The target is a bacterial acetyltransferase.

Target sequence: MVGAAGIRAKRAVHLVFALKRAWYRLRYRRLTLGRDVEIRGRIRLRRGVRVSIGDRSRLNKLVRFAGPGEVRIGADCLLNATWIGTWTSVTVGDRCLLSDCELLDNDFHNLPPEQRHAPPGPATRAPIVLEENVWIGAHALVLKGVRVGRDSVVGAATVVRTDVPPGVVVVGNPQQTVKKFHD

Starting minibinder sequence: MLELTDEQFELALKFFEEENKEDAEEEEEYQEDVSYTPEFKKRAEKLFKNGKKPSREEMVEFIEFLFSQ

The predicted pose of the binder on its target:
């Protein structure tokens, strides 16, 4: 049961959300916040990244964005301690749940041994897309060029290297489909 | 004039202390990522100048500045 102390705590937190939104809008010119975005912790933008966060999305703990690319977060998402590194783009659809995970759309280095120390080429990066209502579990890593289909779940600690069809659960490394919701 | 409860003051103080600490540690290398107007930068730096905690009045003044933008 919520008592008077609980009601006062809720009102105090609402003021803090409002001042955090005002603070970050002024601090980061490359950040766009939708209506009623709740920043319960802190955010950090680095290396020229452009970030938009859709209406009513909630960010917990330290959420980090880096790289010269673009991040688009849809409406009604929850990001908990998420790290997104982008050279091209990372797009997250509406109603996604990102739990202490990493999305990296680049390799940082060229894969071929004879080119490894040369400047990274275009093959080292490719966009990431999470369709709507995707759940990325704790400590999962989503790699460049991956599309995760709507309603799908990436299990904790999974490394996602290839596309995930809609409506499935994938786990492990290498990733394996272990459940289908809509068949 | 905005009135802060003790709880609101403590939450705001904790948040800005954490943000100020991060700015001080990374400012030189990552200034290009932040967009401070001269007025915003001046007020943000003043809030914790010389390691002193801001008074309630100073916090209210800063928060009112933020909301006016």
């Amino acid at each position: 049961m919520v008592g008077a102390a609980g009601i006062r705590a809720k009102r105090a937190v609402h003021l803090v959300f409002a001042l955090k939104r005002a603070w970050y809008r002024l601090r980061y010119r490359r950040l766009t916040l939708g209506r009623d975005v709740e920043i319960r912790g802190r955010i950090r933008l680095r290396r020229g990244v452009r970030v938009s966060i859709g209406d009513r999305s909630r960010l917990n703990k330290l959420v980090r964005f880096a790289g010269p690319g673009e991040v688009r977060i849809g409406a009604d998402c929850l990001l908990n301690a998420t790290w997104i590194g982008t050279w091209t783009s990372v797009t997250v659809g509406d109603r996604c749940l990102l739990s202490d995970c990493e999305l990296l759309d680049n390799d940082f280095h060229n894969l071929p041994p004879e080119q490894r120390h040369a400047p990274p080429g275009p093959a080292t990066r490719a966009p990431i897309v999470l369709e709507e209502n995707v759940w990325i579990g704790a400590h999962a890593l989503v790699l460049k060029g991956v599309r995760v289909g709507r309603d799908s779940v990436v299990g904790a600690a999974t490394v996602v290297r290839t596309d995930v069809p809609p409506g499935v659960v994938v786990v492990g490394n290498p990733q394996q489909t272990v459940k289908k919701f809509h068949d | 004039m905005l009135e802060l409860t003790d709880e609101q003051f403590e939450l705001a103080l904790k948040f800005f202390e954490e943000e100020n600490k991060e700015d001080a540690e990374e400012e030189e290398e990552y200034q290009e990522d932040v967009s401070y107007t001269p007025e915003f930068k001046k007020r943000a730096e003043k809030l914790f100048k010389n390691g002193k905690k801001p008074s309630r009045e100073e916090m209210v003044e800063f928060i009112e500045f933020l909301f006016s933008q």

The structures and effects described here are predictions from a structural model, plausible but untested by experiment.

## Positions 8 and 32

Our first variant swaps Q to R at position 8 and E to L at position 32, and is predicted to be deleterious. Binder R8 rests against the target's A12 and L15, just as glutamine does. Binder L32, however, loses a backbone hydrogen bond to target R30, and the neighboring D33 loosens its hold on target R46 and R47. Either swap could be responsible, and neither is kept.

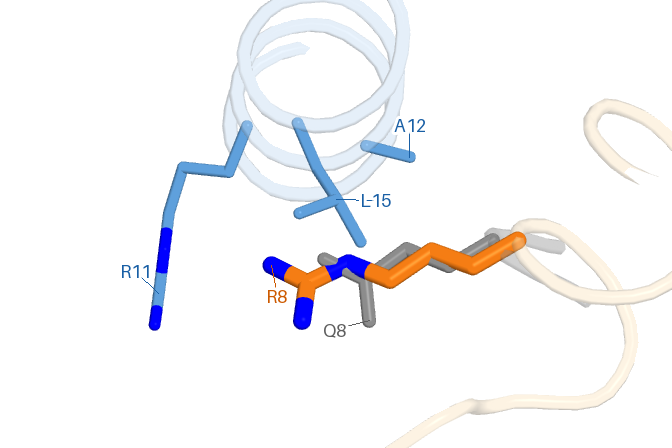
Q to R at position 8 near target R11, A12 and L15, with the old side chain gray, the new one orange and target residues blue. Each close-up shows one of several predicted models, with close polar atoms joined by dashes; the text goes by what most predictions agree on, which may be fewer bonds.

## Positions 34 and 66

Swapping V to N at position 34 and L to I at position 66 leaves predicted affinity about unchanged. Binder I66 sits more snugly against target L19, A22, W23 and L26, but N34 only grazes target R27, and binder S35 loses hydrogen bonds to the target backbone. Gains and losses may cancel. The parent sequence stays.

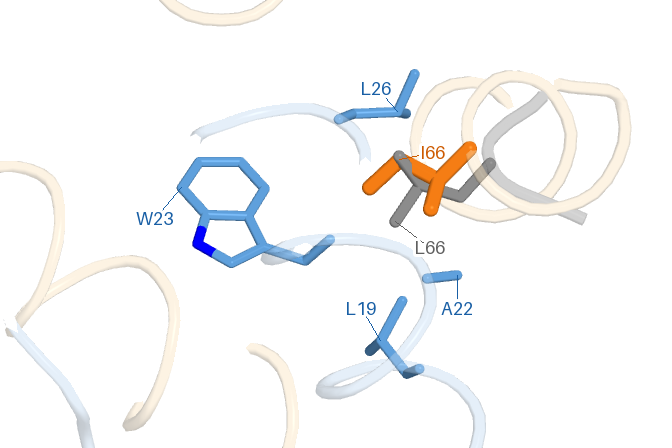
L to I at position 66, with target L19, A22, W23 and L26.

## Positions 15, 22, 26 and 63

Next come F to W at position 15, E to Q at 22, E to N at 26 and I to V at 63. Predicted affinity decreases. In the parent sequence, F15 and I63 lie against the target's helix, while E22 and E26 form salt bridges with its strand arginines. The variant cannot be placed reliably on the target, so we cannot tell which change matters.

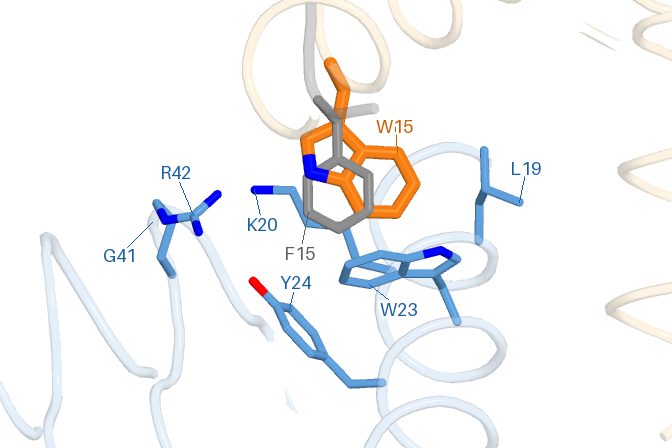
F to W at position 15, with target K20, W23 and Y24.

## Position 37

A single swap, T to D at position 37, is predicted to be beneficial. The threonine has no lasting contact, whereas the aspartate settles against target L26. Elsewhere, binder F40 reaches target R27, and binder E19 loses its salt bridge to R27 while gaining one to target R44. An added negative charge plausibly suits this arginine-rich surface, although D37 forms no salt bridge itself. This variant becomes the parent sequence.

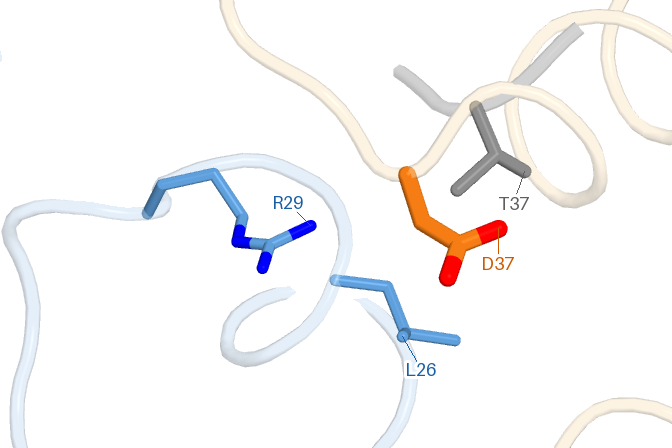
T to D at position 37, with target L26 and R29.

## Positions 7, 19, 35 and 40

Combining E to Q at position 7, E to F at 19, S to E at 35 and F to K at 40 is predicted to be strongly deleterious. No trustworthy binding arrangement emerges. Phenylalanine cannot reproduce binder E19's polar bonds to target Y24 and R44, and lysine replaces a ring that covered target W23, L26 and R27. Both are likely suspects, but neither is isolated.

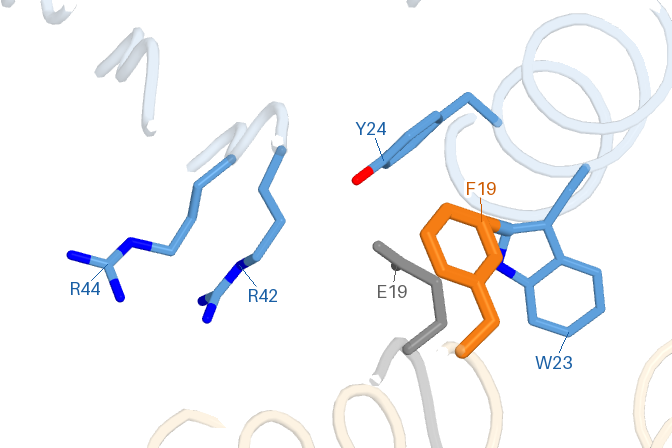
E to F at position 19, with target W23, Y24, R42 and R44.

## Positions 23 and 35

With D to N at position 23 and S to D at position 35, predicted affinity increases. Binder N23 lies against target R27 and replaces a salt bridge with a hydrogen bond. Binder D35 makes a backbone-to-backbone hydrogen bond with target R29, which the serine only brushed. Moving the negative charge to the binder's loop may help seat it beside the target's basic loop. Both swaps enter the parent sequence.

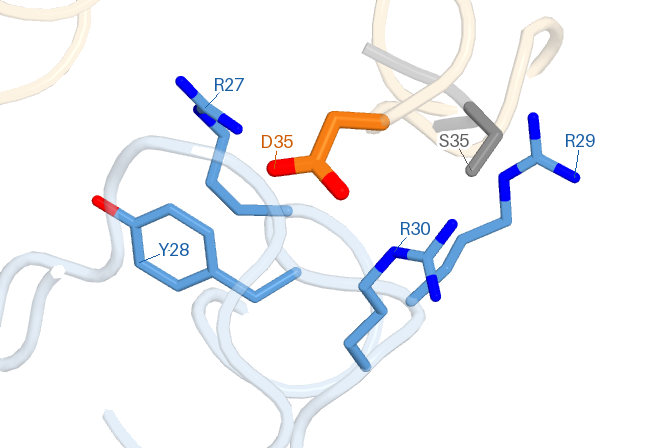
S to D at position 35, with target R27, Y28, R29 and R30.

## Position 67

F to L at position 67 is predicted to be neutral. The binder's phenylalanine spans target L15, A18, L19 and A22, while leucine retains only L19. Binder L66 picks up target W23, perhaps in compensation. The ring appears dispensable, but the swap is not adopted here.

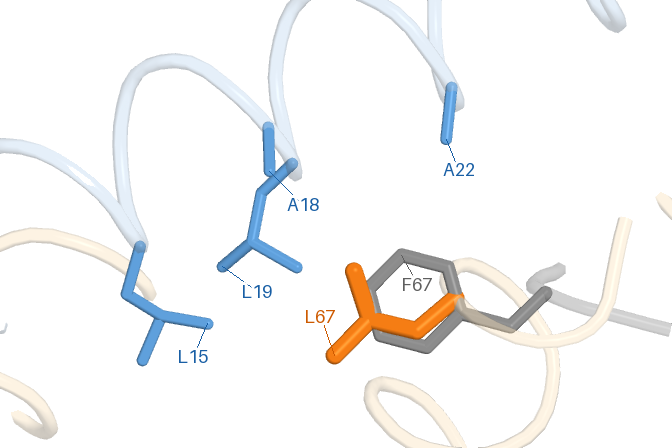
F to L at position 67, with target L15, A18, L19 and A22.

## Positions 8 and 19

Predicted affinity falls with Q to E at position 8 and E to Y at position 19. Binder E8 gains a salt bridge to target R11. Binder Y19 hydrogen-bonds to target K20 and the G41 backbone, but gives up glutamate's hydrogen bond to Y24 and salt bridge to R44. The new bonds may not repay that loss, though the two swaps cannot be separated.

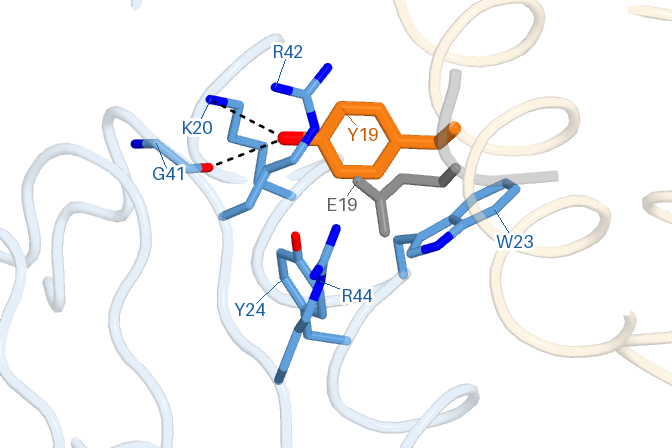
E to Y at position 19, with target K20, W23, Y24, G41 and R44.

## Position 19

Now take E to D at position 19, alone. Predicted affinity drops sharply. Aspartate keeps the charge and still hydrogen-bonds to target Y24, but it pairs with target R27 instead of R44. It is one methylene shorter, so the likely lesson is that this site needs reach as well as charge. The parent sequence keeps E19.

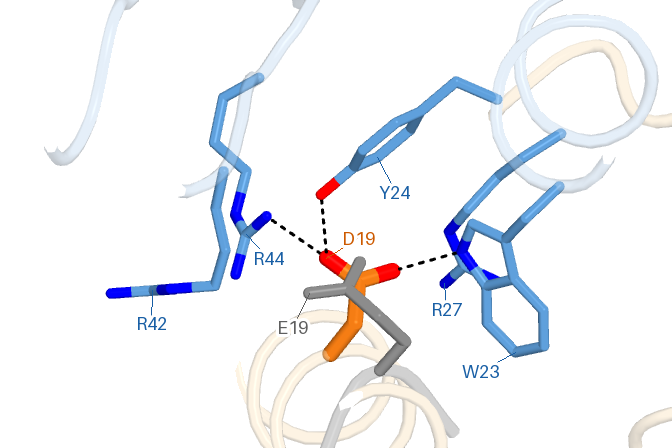
E to D at position 19, with target W23, Y24, R27 and R44.

## Positions 7, 20, 30 and 40

This variant carries E to H at position 7, N to G at 20, Y to W at 30 and F to W at 40, and is predicted to be deleterious. Binder H7 and W40 preserve their predecessors' contacts, but W30 loses tyrosine's hold on target R46 and R47. Binder G20 no longer brushes target W23, and glycine tends to destabilize helices. Either of those changes could contribute.

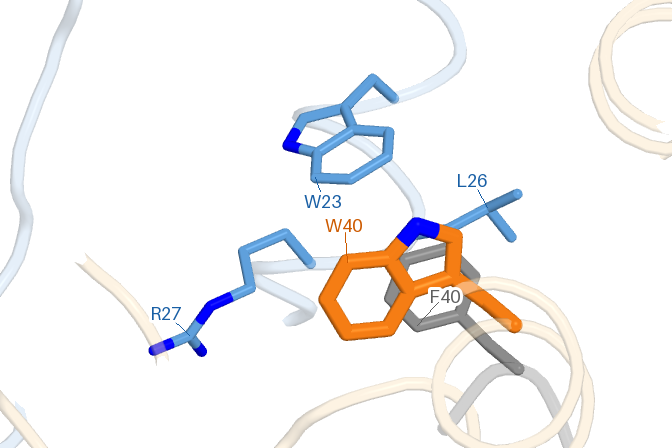
F to W at position 40, with target W23, L26 and R27.

## Position 15

On its own, F to L at position 15 lowers predicted affinity. The binder's phenylalanine nestles against target K20, W23 and Y24. Leucine keeps K20 and adds L19, but reaches neither aromatic residue. Being hydrophobic is apparently not enough here, probably because the flat ring fits against the target's rings. F15 stays.

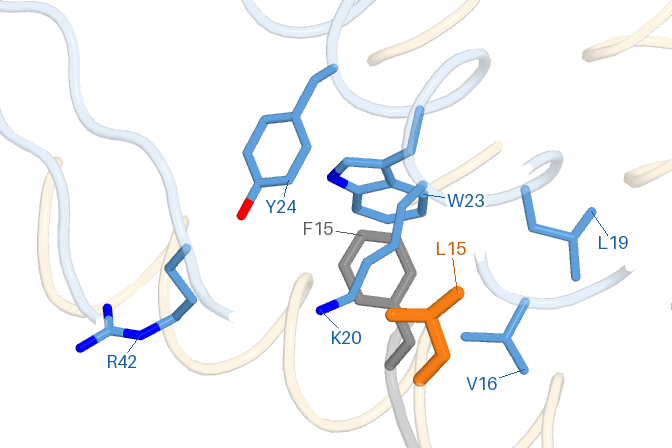
F to L at position 15, with target L19, K20, W23 and Y24.

## Positions 19 and 63

E to M at position 19 with I to M at position 63 is predicted to be deleterious. Binder M63 contacts target L19, as isoleucine does. Binder M19 still lies against target W23 and Y24, but loses the bonds to Y24 and R44. Although the swap is not isolated, this suggests that length without the carboxylate is also insufficient.

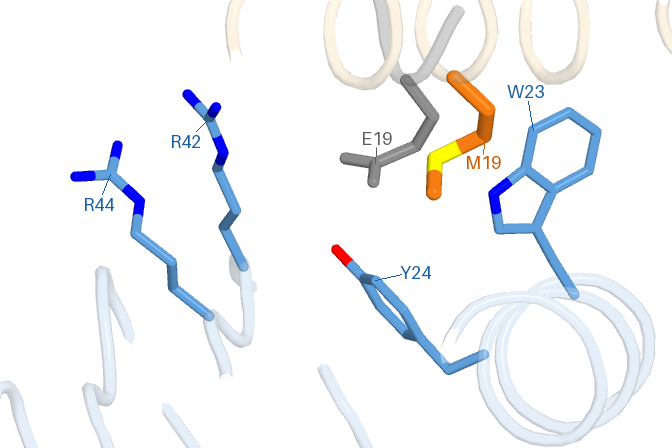
E to M at position 19, with target W23, Y24, R42 and R44.

## Positions 20, 45, 65 and 67

Here we have N to Y at position 20, E to D at 45, F to W at 65 and F to L at 67. Together they are predicted to be beneficial. Binder Y20 and W65 turn glancing contacts into packing against target W23 and L26, respectively. Binder L67 meets target A18 and L19, and position 45 remains off the interface. Since L67 alone is predicted to be neutral, the larger rings are plausible contributors, though neither is tested separately. All four swaps join the parent sequence.

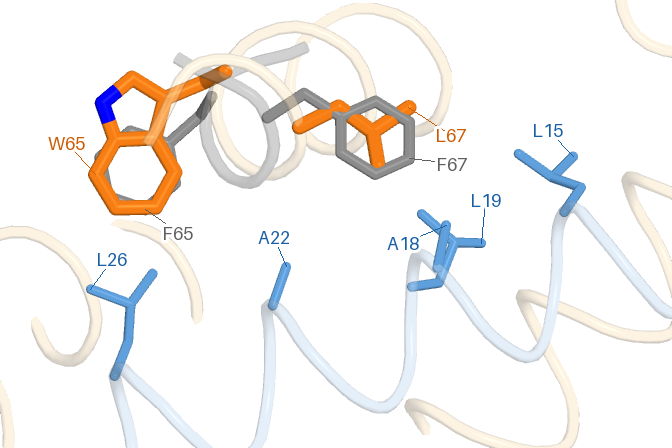
F to L at position 67 and F to W at position 65, with target A18, L19 and L26.

## Positions 25 and 28

E to K at both positions 25 and 28 is predicted to be neutral. Neither binder position makes steady contact before or after, which probably explains why charge reversal is tolerated despite the target's many arginines. The parent sequence is unchanged.

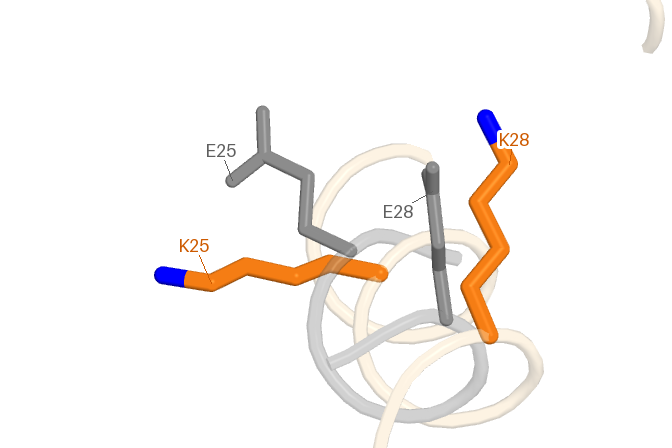
E to K at positions 25 and 28, with no target residue close enough to draw.

## Positions 15, 22, 66 and 69

F to L at position 15, E to K at 22, L to K at 66 and Q to R at 69 bring a large decrease in predicted affinity. Binder L15 again misses target W23 and Y24. Binder K22 lies against target R42, where like charges may repel, and binder E19 loses its salt bridge to R44. Binder K66 puts a charge beside target A22 and L26, while R69 lets go of L26. These changes probably compound the cost of L15.

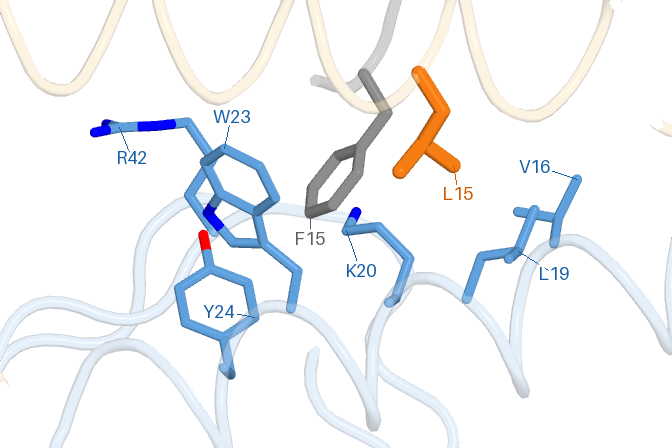
F to L at position 15, with target L19, K20, W23 and Y24.

## Positions 31 and 32

Predicted affinity holds roughly steady with Q to K at position 31 and E to N at position 32. Binder position 31 stays clear of the target, and N32 loses glutamate's hydrogen bond to the backbone of target R47. That bond seems expendable here. Neither swap is carried forward.

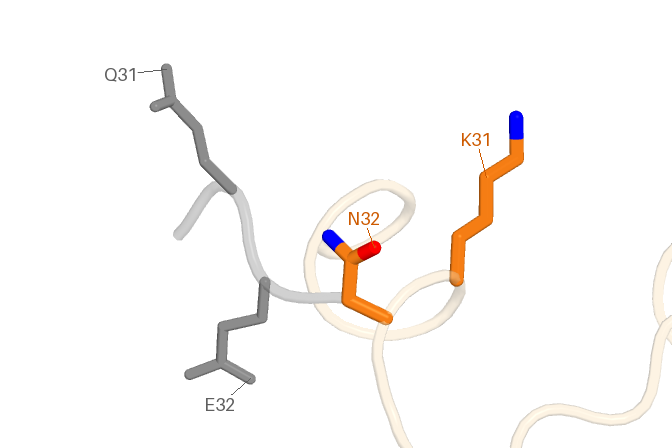
E to N at position 32 and Q to K at position 31, with the old binder laid onto the new pose and no target residue close enough to draw.

## Position 31

Q to K at position 31, by itself, is predicted to be neutral. Neither side chain engages the target, consistent with a tolerant position in the binder's loop. The parent sequence keeps its glutamine.

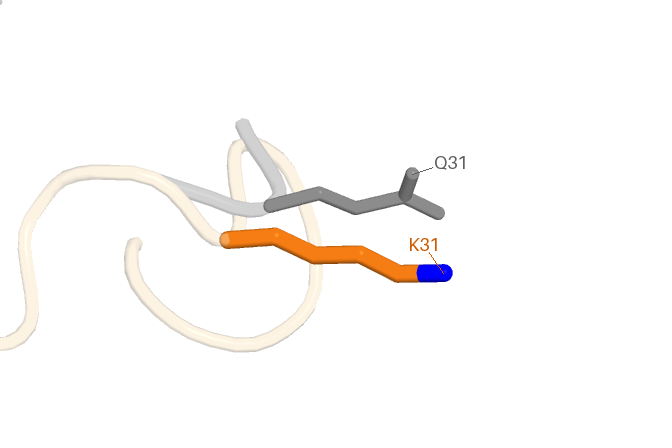
Q to K at position 31, with no target residue near enough to show.

## Positions 22, 26, 34 and 35

E to S at position 22, E to L at 26, V to I at 34 and D to L at 35 are predicted to be strongly deleterious. Binder S22 hydrogen-bonds to target R44, and I34, like valine, only skims target R27. Binder L26, however, forfeits salt bridges to target R44 and R46, and L35 loses those that aspartate makes in the parent sequence to target R29 and R30. Stripping acids from these basic patches is the likeliest explanation.

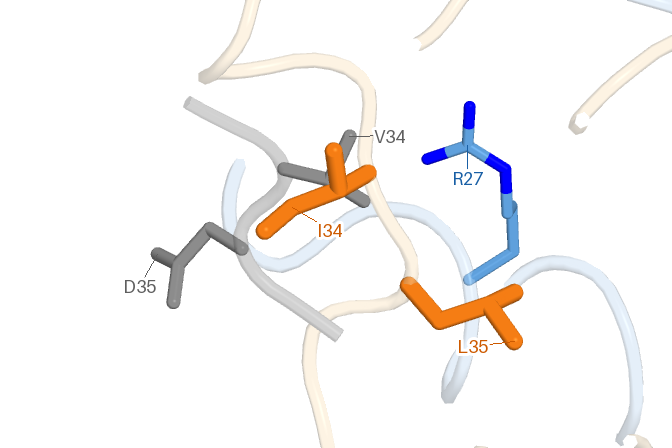
D to L at position 35 and V to I at position 34, with target R27 and the old binder laid onto the new pose.

## What this target wants

The best design is the parent sequence we now hold, with Y20, N23, D35, D37, D45, W65 and L67. Its modelled interface is confident, and its predicted affinity is far above that of the starting binder.

Final sequence: MLELTDEQFELALKFFEEEYKENAEEEEEYQEDVDYDPEFKKRADKLFKNGKKPSREEMVEFIEWLLSQ

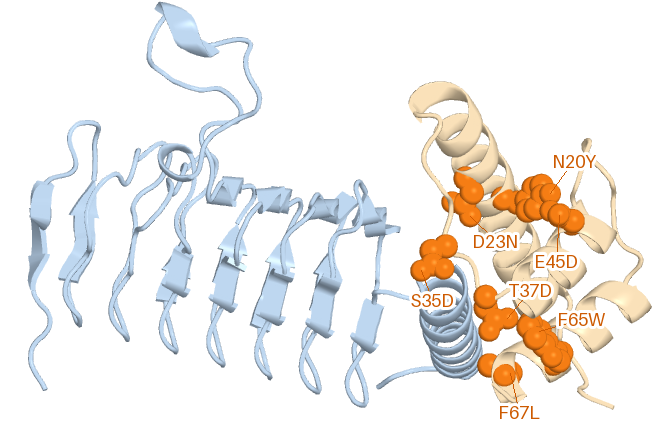
The final complex, with the target pale blue, the binder pale orange and side chains that differ from the start shown as orange spheres.

The predictions favor a binder that covers the target's exposed helix with nonpolar side chains. Binder F15 is the best-supported example, with its ring against target W23 and Y24. Binder F16, Y20, F40 and F62 also surround W23, W65 covers target L26, and positions 63, 66 and 67 supply aliphatic contacts along target A18, L19 and A22.

Around that core, they favor well-placed acids. Binder position 19 calls for glutamate, long enough to reach target R44 while bonding to Y24. Binder E26 faces target R44 and R46, D35 faces R29 and R30, and D37 sits against L26. Not every arginine needs an acid, since uncharged binder N23 serves at target R27.

The predictions argue against shortening or neutralizing binder E19 and against replacing the ring at position 15 with leucine. Less directly, they discourage removing the acids at 26 and 35 or adding positive charge at the interface. Binder positions 25, 28 and 31, which make no steady contact, appear to tolerate even lysine.